The site on this bacterial BON domain-containing protein poses a mixed chemical problem. A helix rich in arginine and lysine runs into loops that present tryptophan, aliphatic side chains and acidic groups, so a binder must cover nonpolar surface while accommodating the charges beside it. The binder here is an antibody Fv. All structures and binding effects described are computed estimates, and experiments would be needed to confirm them.

Target sequence: MAGPIDLEVNRQVRKILIRHWIDLGRVLFRSVQGSVTVRGTLERIAGVSEPLTPTIVATIFFELKRAPDVRRLTVDLTNWKEEAGNWKRVEASDITPAAPPSTGVGGTYRIADSTP

Starting Fv: VH: DVQLQESGPSLVKPSQTLSLTCSVTGDSRSVRYISWIRKFPGNRLEYMGYVDESGDTVYNPSLKSRISITRDTSKNQYYLDLNSVTTEDTATYYCANMPPNYWGQGTLVTVSA VL: DIVLTQSPATLSVTPGNSVSLSCRASQSVSHFLHWYQQKSHESPRLLIKFATSRVSGIPSRFSGSGSGTDFTLSINSVETEDFGMYFCQQSYSDPGTFGGGTKLEIK

The predicted pose of the binder on its target:
């Protein structure tokens, strides 16, 4: 169960992702006692945004790891993988058709912010 | 290809609530977040806040006690309520996506007795 | 609360000349600074994203530079269609904030 500190951690994660113009409709994140999981597809918002580069992806996750009260970061993306400290986009030839989809039903991985 | 359009009253009396609607048509996948932004008569822009796909909101701290941004996903409509308006709230109000690269045409709201 | 200060407030220029518009942030926004143009009776248009990256379709006479607290929008050889308002906007803190704007007008 998410606690009060997880609401603030989720706000910080959201702020960092939005700062980089990440499409939050394609990525799911959730904090439980400061352990953050990021899943789904990491892409910038279409239109005026350029595609992410390995350098920008590394920067994003470096910022997430340093965010206040983030104790652990687990990344399970469909379109990026980390190998030996380097990020690589998953090529079309490497994509399996069975990758789990993001869902908004019952088991959602996104935690809504509560503000007074 | 997406279109945003603001609608609502053009005249509101002081102390009332200003209520506006943003209607989104076309490819709504490019518009997952709706921001409200206003332009004052002196050409200053103010980012009022936004609502995301989950219904979570972020507001400008200067407006936090007076502002509400909501949505109705079944109608593809987004709403701005600004309580207790004064003549200083006279502005052209825009809805836009986030980041604001798609904007509505804007609607002028005058707050006057 | 990040305040963006744009200068000058008004800039008069003869078409064909070049200009620079300044945006200064009250604290570092890294490269998360964007430039918008708004012509009379139009909605704002995004010109430059992430301080230096020109949006597709924006003429090459527009360029952005800077990082941290000091940013510049440059317009090389101003054309008559360029007159209007220019705003900087930061996305480092959420929600973003706009600068006060610079009016570019014909001399």
């Amino acid at each position: 169960m998410a606690g009060p500190i997880d609401l603030e951690v989720n706000r910080q994660v959201r702020k960092i992702l939005i700062r980089h113009w990440i499409d939050l409709g394609r990525v799911l994140f959730r904090s439980v006692q400061g352990s953050v999981t990021v899943r789904g597809t990491l892409e910038r918002i279409a239109g005026v945004s350029e595609p992410l580069t390995p350098t920008i992806v590394a920067t994003i996750f470096f910022e997430l790891k340093r965010a206040p009260d983030v104790r652990r970061l687990t990344v399970d993306l469909t379109n990026w993988k980390e190998e030996a400290g380097n990020w690589k986009r998953v090529e079309a030839s490497d994509i399996t058709p069975a990758a789990p989809p993001s869902t908004g039903v019952g088991g959602t991985y996104r935690i809504a912010d509560s503000t007074p | 290809d997406v279109q945003l359009q603001e609608s609502g009253p053009s005249l509101v009396k002081p102390s009332q609530t200003l209520s506006l609607t943003c209607s989104v048509t076309g490819d709504s996948r490019s518009v997952r977040y709706i921001s409200w932004i206003r332009k004052f008569p002196g050409n200053r822009l103010e980012y009022m806040g936004y609502v995301d796909e989950s219904g979570d909101t972020v507001y400008n701290p200067s407006l936090k006690s007076r502002i509400s941004i909501t949505r109705d996903t079944s109608k593809n409509q987004y709403y701005l309520d600004l309580n207790s308006v004064t003549t200083e709230d006279t502005a052209t109000y825009y809805c836009a996506n986030m980041p604001p690269n798609y904007w509505g045409q804007g609607t002028l709201v005058t707050v006057s007795a | 609360d990040i305040v963006l200060t744009q200068s000058p407030a008004t800039l008069s220029v003869t078409p064909g000349n070049s200009v620079s518009l300044s945006c200064r942030a009250s604290q570092s926004v890294s490269h998360f600074l964007h430039w918008y143009q708004q012509k009379s009776h139009e909605s704002p248009r995004l010109l430059i994203k992430f301080a230096t990256s020109r949006v597709s379709g924006i003429p090459s006479r527009f360029s952005g530079s800077g990082s941290g607290t000091d940013f510049t929008l440059s317009i090389n050889s101003v054309e008559t269609e360029d007159f209007g308002m220019y705003f900087c906007q930061q996305s480092y803190s959420d929600p973003g904030t706009f600068g006060g704007g610079t009016k570019l007008e014909i001399k």

Numbering is sequential along each chain and follows no antibody scheme. Binder residues carry the prefix VH or VL, and all others belong to the target. Each design is made from, and compared with, the best design so far, called the template.

In the starting model, target Trp21 is surrounded by VH Pro99, VL His34, VL Leu46, VL Lys49 and VL Phe50. On the target helix, VH Asp52 forms a salt bridge with Arg14, while the backbone of VL Tyr92 hydrogen bonds to Arg19.

## Design 1: VH Tyr50Met

VH Tyr50Met, in CDR-H2, is predicted to be harmful. The tyrosine lies against target Arg14 and Ile18, whereas methionine finds no lasting contact. Elsewhere, VL Lys49 gains a salt bridge to Glu50 but loses its hydrogen bond to the Val48 backbone, and packing is lost between VH Arg32 and Asp23 and between VH Asn101 and Val48. A flexible thioether probably cannot replace the broad, rigid surface of the ring.

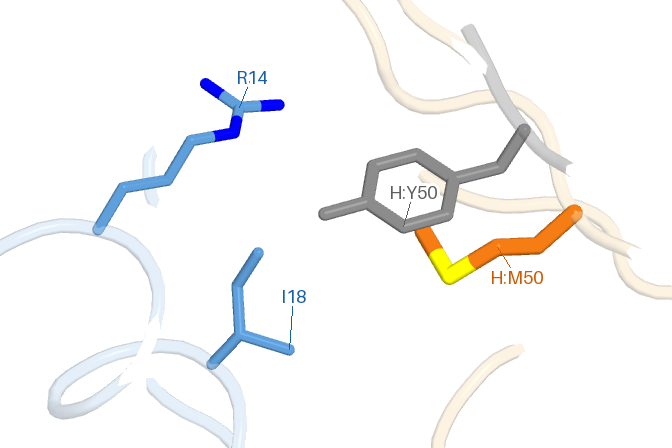
VH Tyr50Met near target Arg14 and Ile18, with the old side chain in gray, the new one in orange and target residues in blue. Only one of the repeated predictions is pictured each time, with dashes for its possible hydrogen bonds; only those that persist from model to model count as bonds in the text.

## Design 2: VH Tyr50Asp

VH Tyr50Asp underperforms the template by a wide margin in silico. The Fv can no longer be placed reliably on the target, so no new contacts can be assigned. Although a carboxylate might seem a natural partner for Arg14, aspartate is short and offers Ile18 little nonpolar surface. Together with the methionine result, this suggests a need for the size and shape of tyrosine.

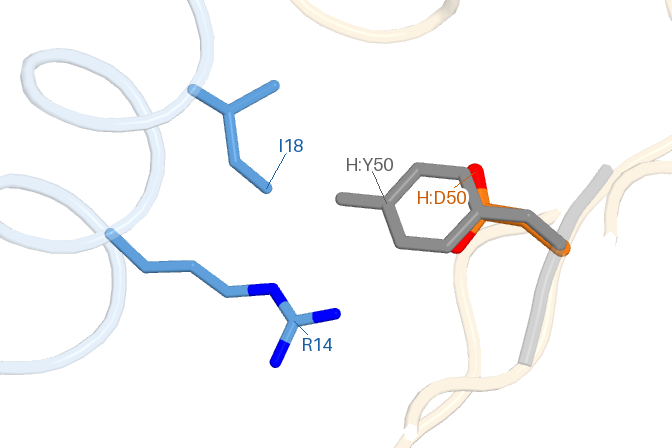
VH Tyr50Asp overlaid on the template pose, with target Arg14 and Ile18.

## Design 3: VL Phe32Asp

In CDR-L1, VL Phe32Asp is predicted to be strongly harmful. The phenylalanine rests against target Arg19 and His20, and the mutant yields no dependable model of the complex. Aromatic rings pair well with flat guanidinium and imidazole groups, and a nearby negative charge apparently does not make up for that packing. The starting Fv remains the template.

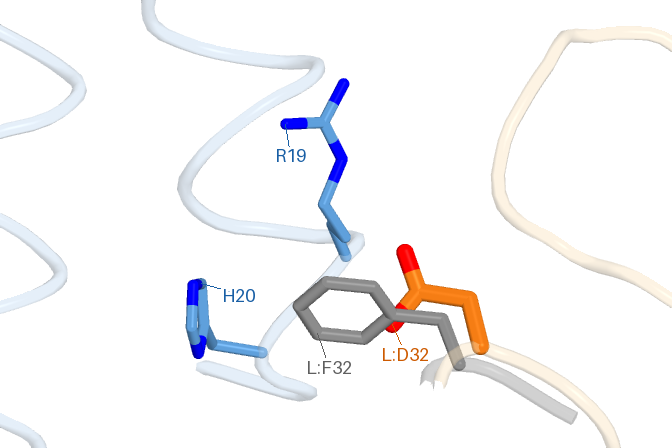
VL Phe32Asp superimposed on the template pose, beside target Arg19 and His20.

## Design 4: VH Asp56Glu/VL Ser30Gly

The double mutant VH Asp56Glu/VL Ser30Gly outperforms the template in silico. VH Asp56, in CDR-H2, only grazes target Arg14 and Ala112, whereas glutamate, longer by a methylene, forms a salt bridge with Arg14. VL position 30, in CDR-L1, makes no persistent contact as either serine or glycine. The gain comes despite lost packing of VH Arg32 on Asp23 and of VH Tyr50 on Ile18. The salt bridge is a plausible cause, but neither mutation is tested alone. Both pass into the new template.

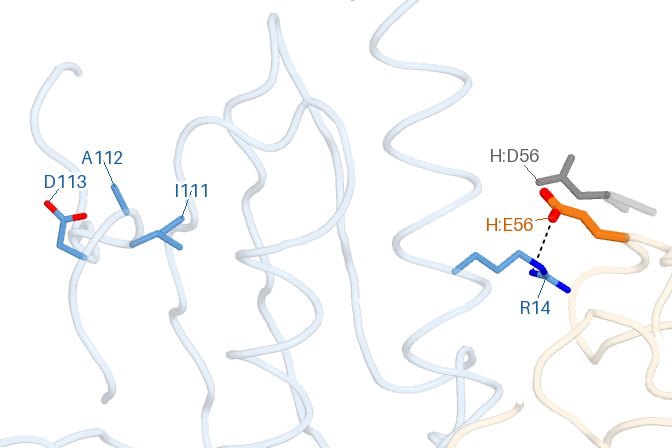
VH Asp56Glu with target Arg14, Ile111, Ala112 and Asp113.

## Design 5: VH Met98Leu

The CDR-H3 mutation VH Met98Leu is predicted to be harmful. Both side chains pack against target Ile18, so the contacts do not explain the difference. Unbranched methionine may adapt to this surface more readily than leucine, and it is retained.

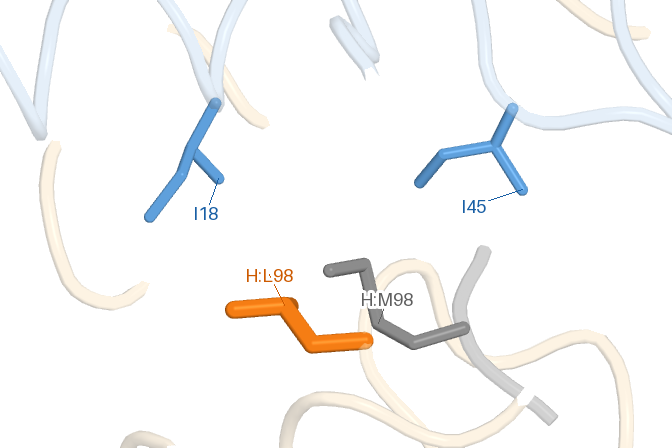
VH Met98Leu beside target Ile18 and Ile45.

## Design 6: VH Pro99Leu

With VH Pro99Leu, the Fv underperforms severely in silico. This CDR-H3 proline sits against target Trp21 and Ile45, and its replacement leaves the binding mode uncertain. Since leucine is also nonpolar, hydrophobicity alone seems insufficient. The compact proline ring may both fit the available space and hold the loop in shape.

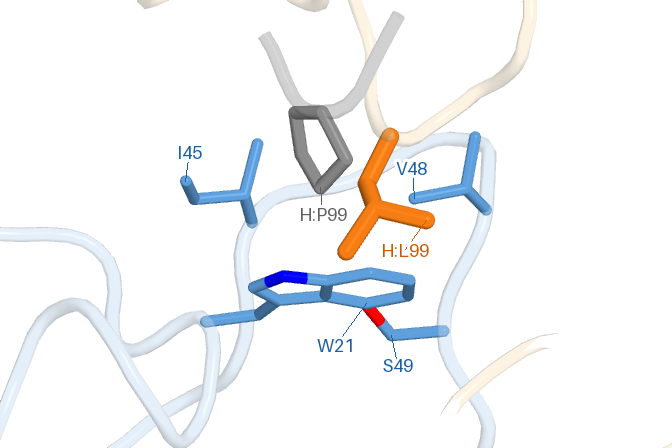
VH Pro99Leu placed on the template pose, with target Trp21, Ile45, Val48 and Ser49.

## Design 7: VH Glu53His

VH Glu53His, in CDR-H2, is predicted to be helpful. Glutamate merely brushes target Gly25, while histidine packs against Leu24 and Gly25 and hydrogen bonds to the Leu24 backbone. In addition, VH Tyr33 gains a hydrogen bond to Asp23, and VL Lys49 settles against Glu50. An imidazole plausibly suits this loop because it combines a flat face with a partner for exposed backbone, and removing a negative charge in the neighborhood of Asp23 may also help. This design becomes the template.

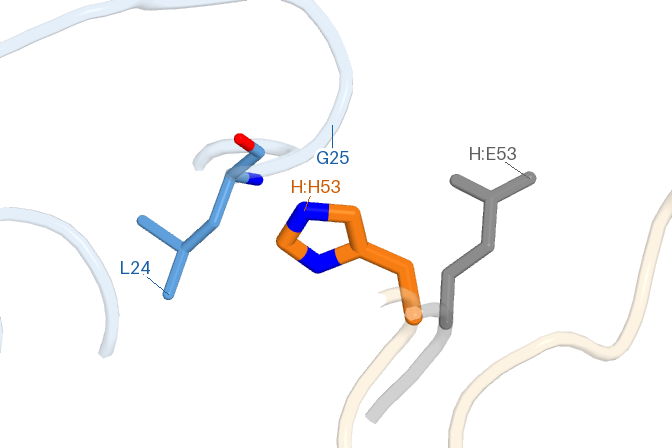
VH Glu53His next to target Leu24 and Gly25.

## Design 8: VH Pro99His

VH Pro99His is predicted to be very harmful. The proline that meets target Trp21 and Ile45 is again removed, and again no trustworthy complex emerges. Histidine and leucine differ in polarity, but both are larger than proline and neither restrains the backbone as it does, which supports a steric or conformational requirement.

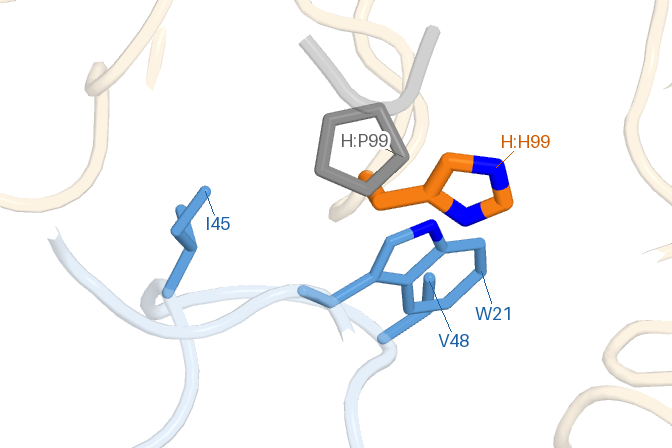
VH Pro99His overlaid on the template pose, with target Trp21, Ile45 and Val48.

## Design 9: VL Phe50Ser/Val55Thr

The CDR-L2 pair VL Phe50Ser/Val55Thr greatly underperforms the template in silico. In the template, VL Phe50 lies against target Trp21 and Arg44, while VL Val55 has only marginal contact with Val48. The mutant cannot be positioned with confidence. Loss of aromatic cover for Trp21 is a reasonable explanation, although the effects of the two mutations cannot be separated.

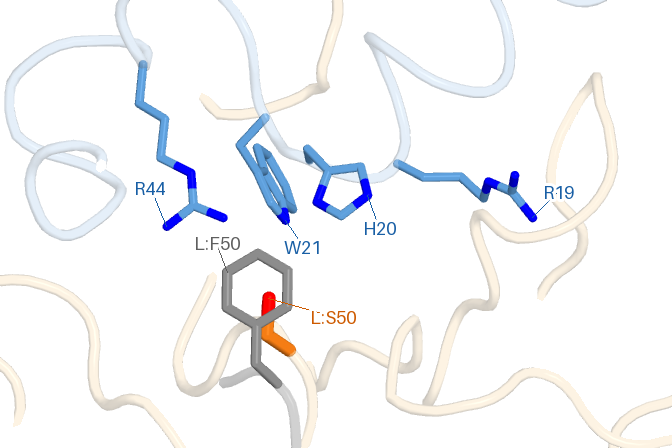
VL Phe50Ser with target Arg19, His20, Trp21 and Arg44.

## Design 10: VL Ser91Met/Asp94Leu

In CDR-L3, VL Ser91Met/Asp94Leu is predicted to be harmful. Methionine, like serine, stays at the fringe of target Arg19 and Trp21. Leucine packs against Ile18, where aspartate only skims Arg14, Lys15 and Ile18. VL Leu46 also gains contact with Trp21, but the hydrogen bond that VH Tyr50 makes to Arg14 in the template disappears. The added nonpolar contact may not repay the loss of that bond and of an acidic group near the basic helix, though neither mutation can be singled out.

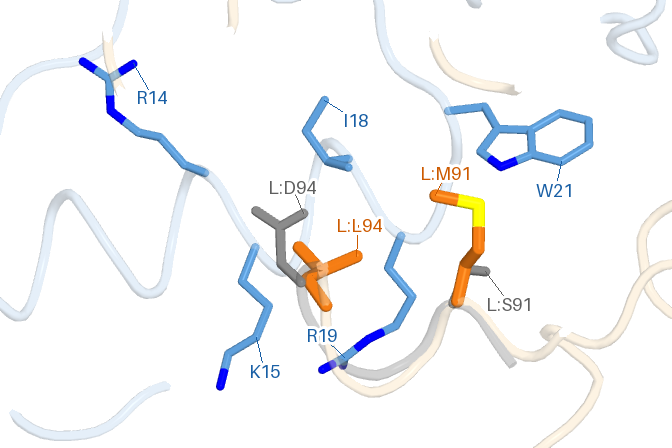
VL Ser91Met/Asp94Leu with target Arg14, Lys15, Ile18, Arg19 and Trp21.

## Design 11: VH Ser30Arg

VH Ser30Arg is predicted to be harmless, leaving the design about level with the template. This CDR-H1 serine lightly touches target Ala46, and arginine makes similarly glancing contact with Ala46 and Gly47. The position probably lies at the rim, where a long charged side chain can remain in solvent. The mutation is not carried forward.

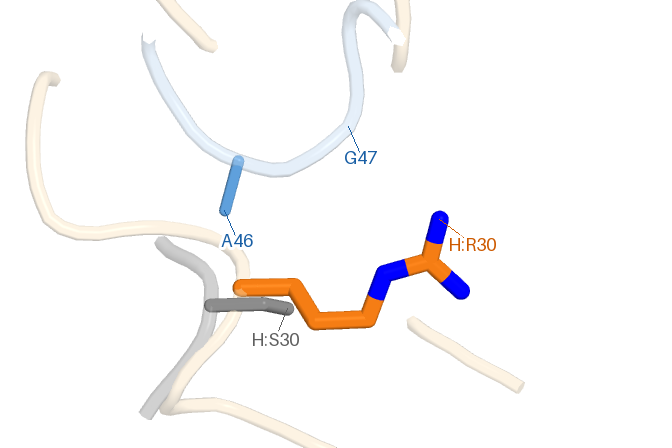
VH Ser30Arg near target Ala46 and Gly47.

## Design 12: VH Tyr33Ser/Met98Leu

The combination VH Tyr33Ser/Met98Leu underperforms in silico. VH Tyr33, in CDR-H1, hydrogen bonds to target Asp23 and the Leu24 backbone and packs against Ile45. Serine keeps none of this, while VH Leu98 preserves contact with Ile18. Target Arg14 loses its hydrogen bond to VH Tyr50 and its salt bridge to VH Glu56. Packing also rearranges: VH Tyr50 meets Ile18, VL Leu46 meets Trp21, and VL Lys49 shifts from Glu50 to Val48. Because VH Met98Leu is unfavorable alone in an earlier template, either mutation could contribute.

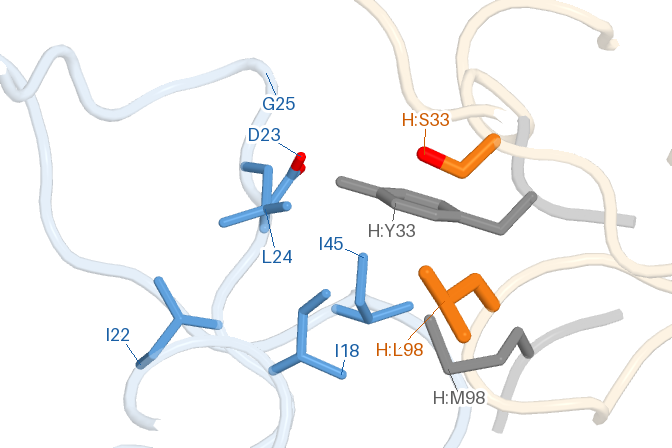
VH Tyr33Ser/Met98Leu with target Ile18, Ile22, Asp23, Leu24, Gly25 and Ile45.

## Design 13: VL Phe32Tyr

VL Phe32Tyr is predicted to be harmful. The ring still packs against target Arg19 and His20, and the new hydroxyl hydrogen bonds to His20 and Glu63, while VL Lys49 loses its packing against Glu50. These contacts do not readily explain the outcome. One possibility is that the new bonds fail to repay the cost of stripping water from the polar groups involved.

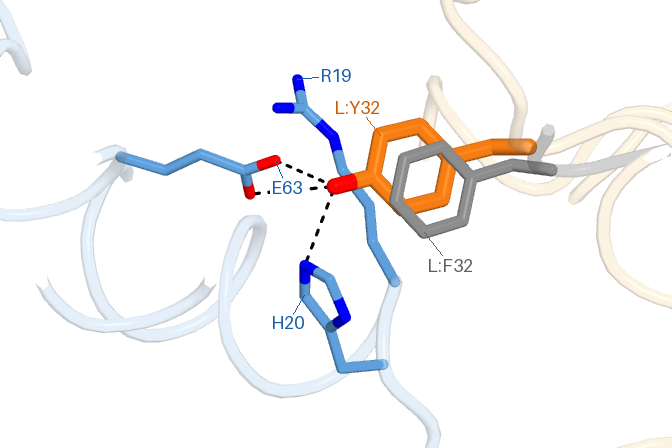
VL Phe32Tyr beside target Arg19, His20 and Glu63.

## Design 14: VH Tyr33His/VL Ser91Leu

An Fv carrying VH Tyr33His/VL Ser91Leu underperforms the template in silico. Histidine contacts target Ile18 in place of the tyrosine's partners Asp23, Leu24 and Ile45, and leucine engages Arg19 and Trp21 as faintly as serine does. VH Arg32 gains packing and a salt bridge with Asp23, and VH Tyr50 reaches Ile18, but the bridge from VH Glu56 to Arg14 is lost. The smaller ring may be unable to span the two target loops, although the leucine may share responsibility.

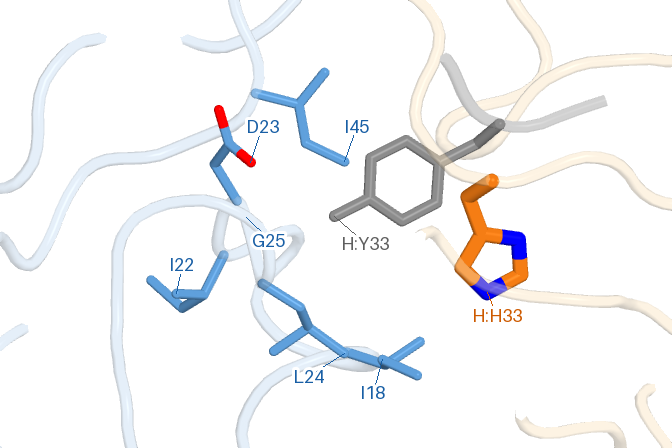
VH Tyr33His with target Ile18, Ile22, Asp23, Leu24, Gly25 and Ile45.

## Design 15: VH Tyr33Ser

On its own, VH Tyr33Ser is predicted to be harmful. Serine makes no stable contact, giving up the hydrogen bonds to target Asp23 and Leu24 and the packing against Ile45. VH Tyr50 also loses its bond to Arg14, while VL Leu46 gains contact with Trp21. This single mutation isolates the contribution of the tyrosine, whose ring probably serves both to pack and to carry a hydroxyl farther than serine can.

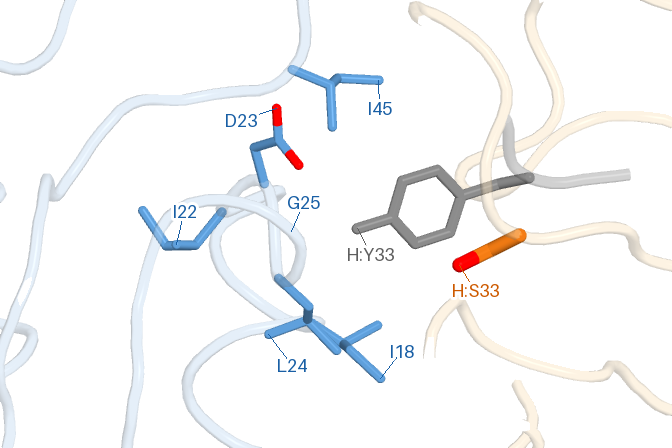
VH Tyr33Ser with target Ile18, Ile22, Asp23, Leu24, Gly25 and Ile45.

## The resulting Fv

The best design overall is design 7, which carries VH Glu53His/Asp56Glu and VL Ser30Gly. It far outperforms the starting Fv in silico, and its interface is modelled with confidence.

Final Fv: VH: DVQLQESGPSLVKPSQTLSLTCSVTGDSRSVRYISWIRKFPGNRLEYMGYVDHSGETVYNPSLKSRISITRDTSKNQYYLDLNSVTTEDTATYYCANMPPNYWGQGTLVTVSA VL: DIVLTQSPATLSVTPGNSVSLSCRASQSVGHFLHWYQQKSHESPRLLIKFATSRVSGIPSRFSGSGSGTDFTLSINSVETEDFGMYFCQQSYSDPGTFGGGTKLEIK

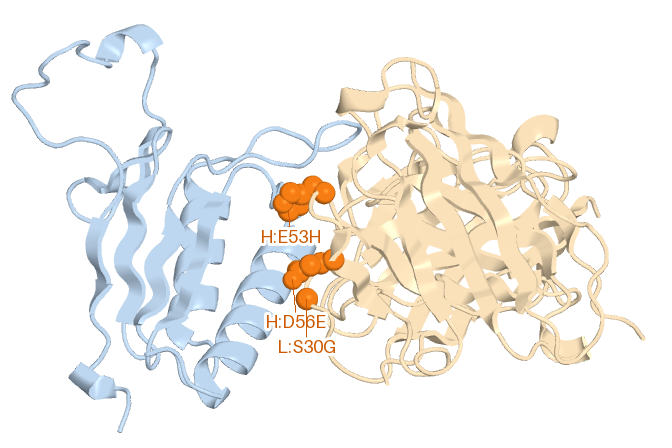
The whole final complex, with the target in pale blue, the binder in pale orange and the side chains that differ from the start as orange spheres.

## What the predictions favor

Around target Trp21, the predictions favor close, well-shaped packing: compact proline at VH 99 and, on the evidence of a double mutant, phenylalanine at VL 50. Along the helix, they prefer methionine to leucine at VH 98 against Ile18, and phenylalanine to either aspartate or tyrosine at VL 32 against Arg19 and His20.

The polar parts of the site appear to need partners with sufficient reach. In the best model, target Arg14 is held by VH Tyr50, VH Asp52 and VH Glu56, although the glutamate is introduced only together with VL Gly30. The target loop from Asp23 to Gly25 favors rings that can also hydrogen bond, namely tyrosine at VH 33 and histidine at VH 53. Peripheral VH 30 accepts arginine without benefit.

The predictions argue against replacing VH Pro99 with bulkier residues or exchanging contacting aromatics for small polar ones, even for aspartate beside a target arginine. They give no support to larger nonpolar residues at VL 91 or VL 94, tested only in combinations, and they caution against assuming that an added hydrogen bond improves a design.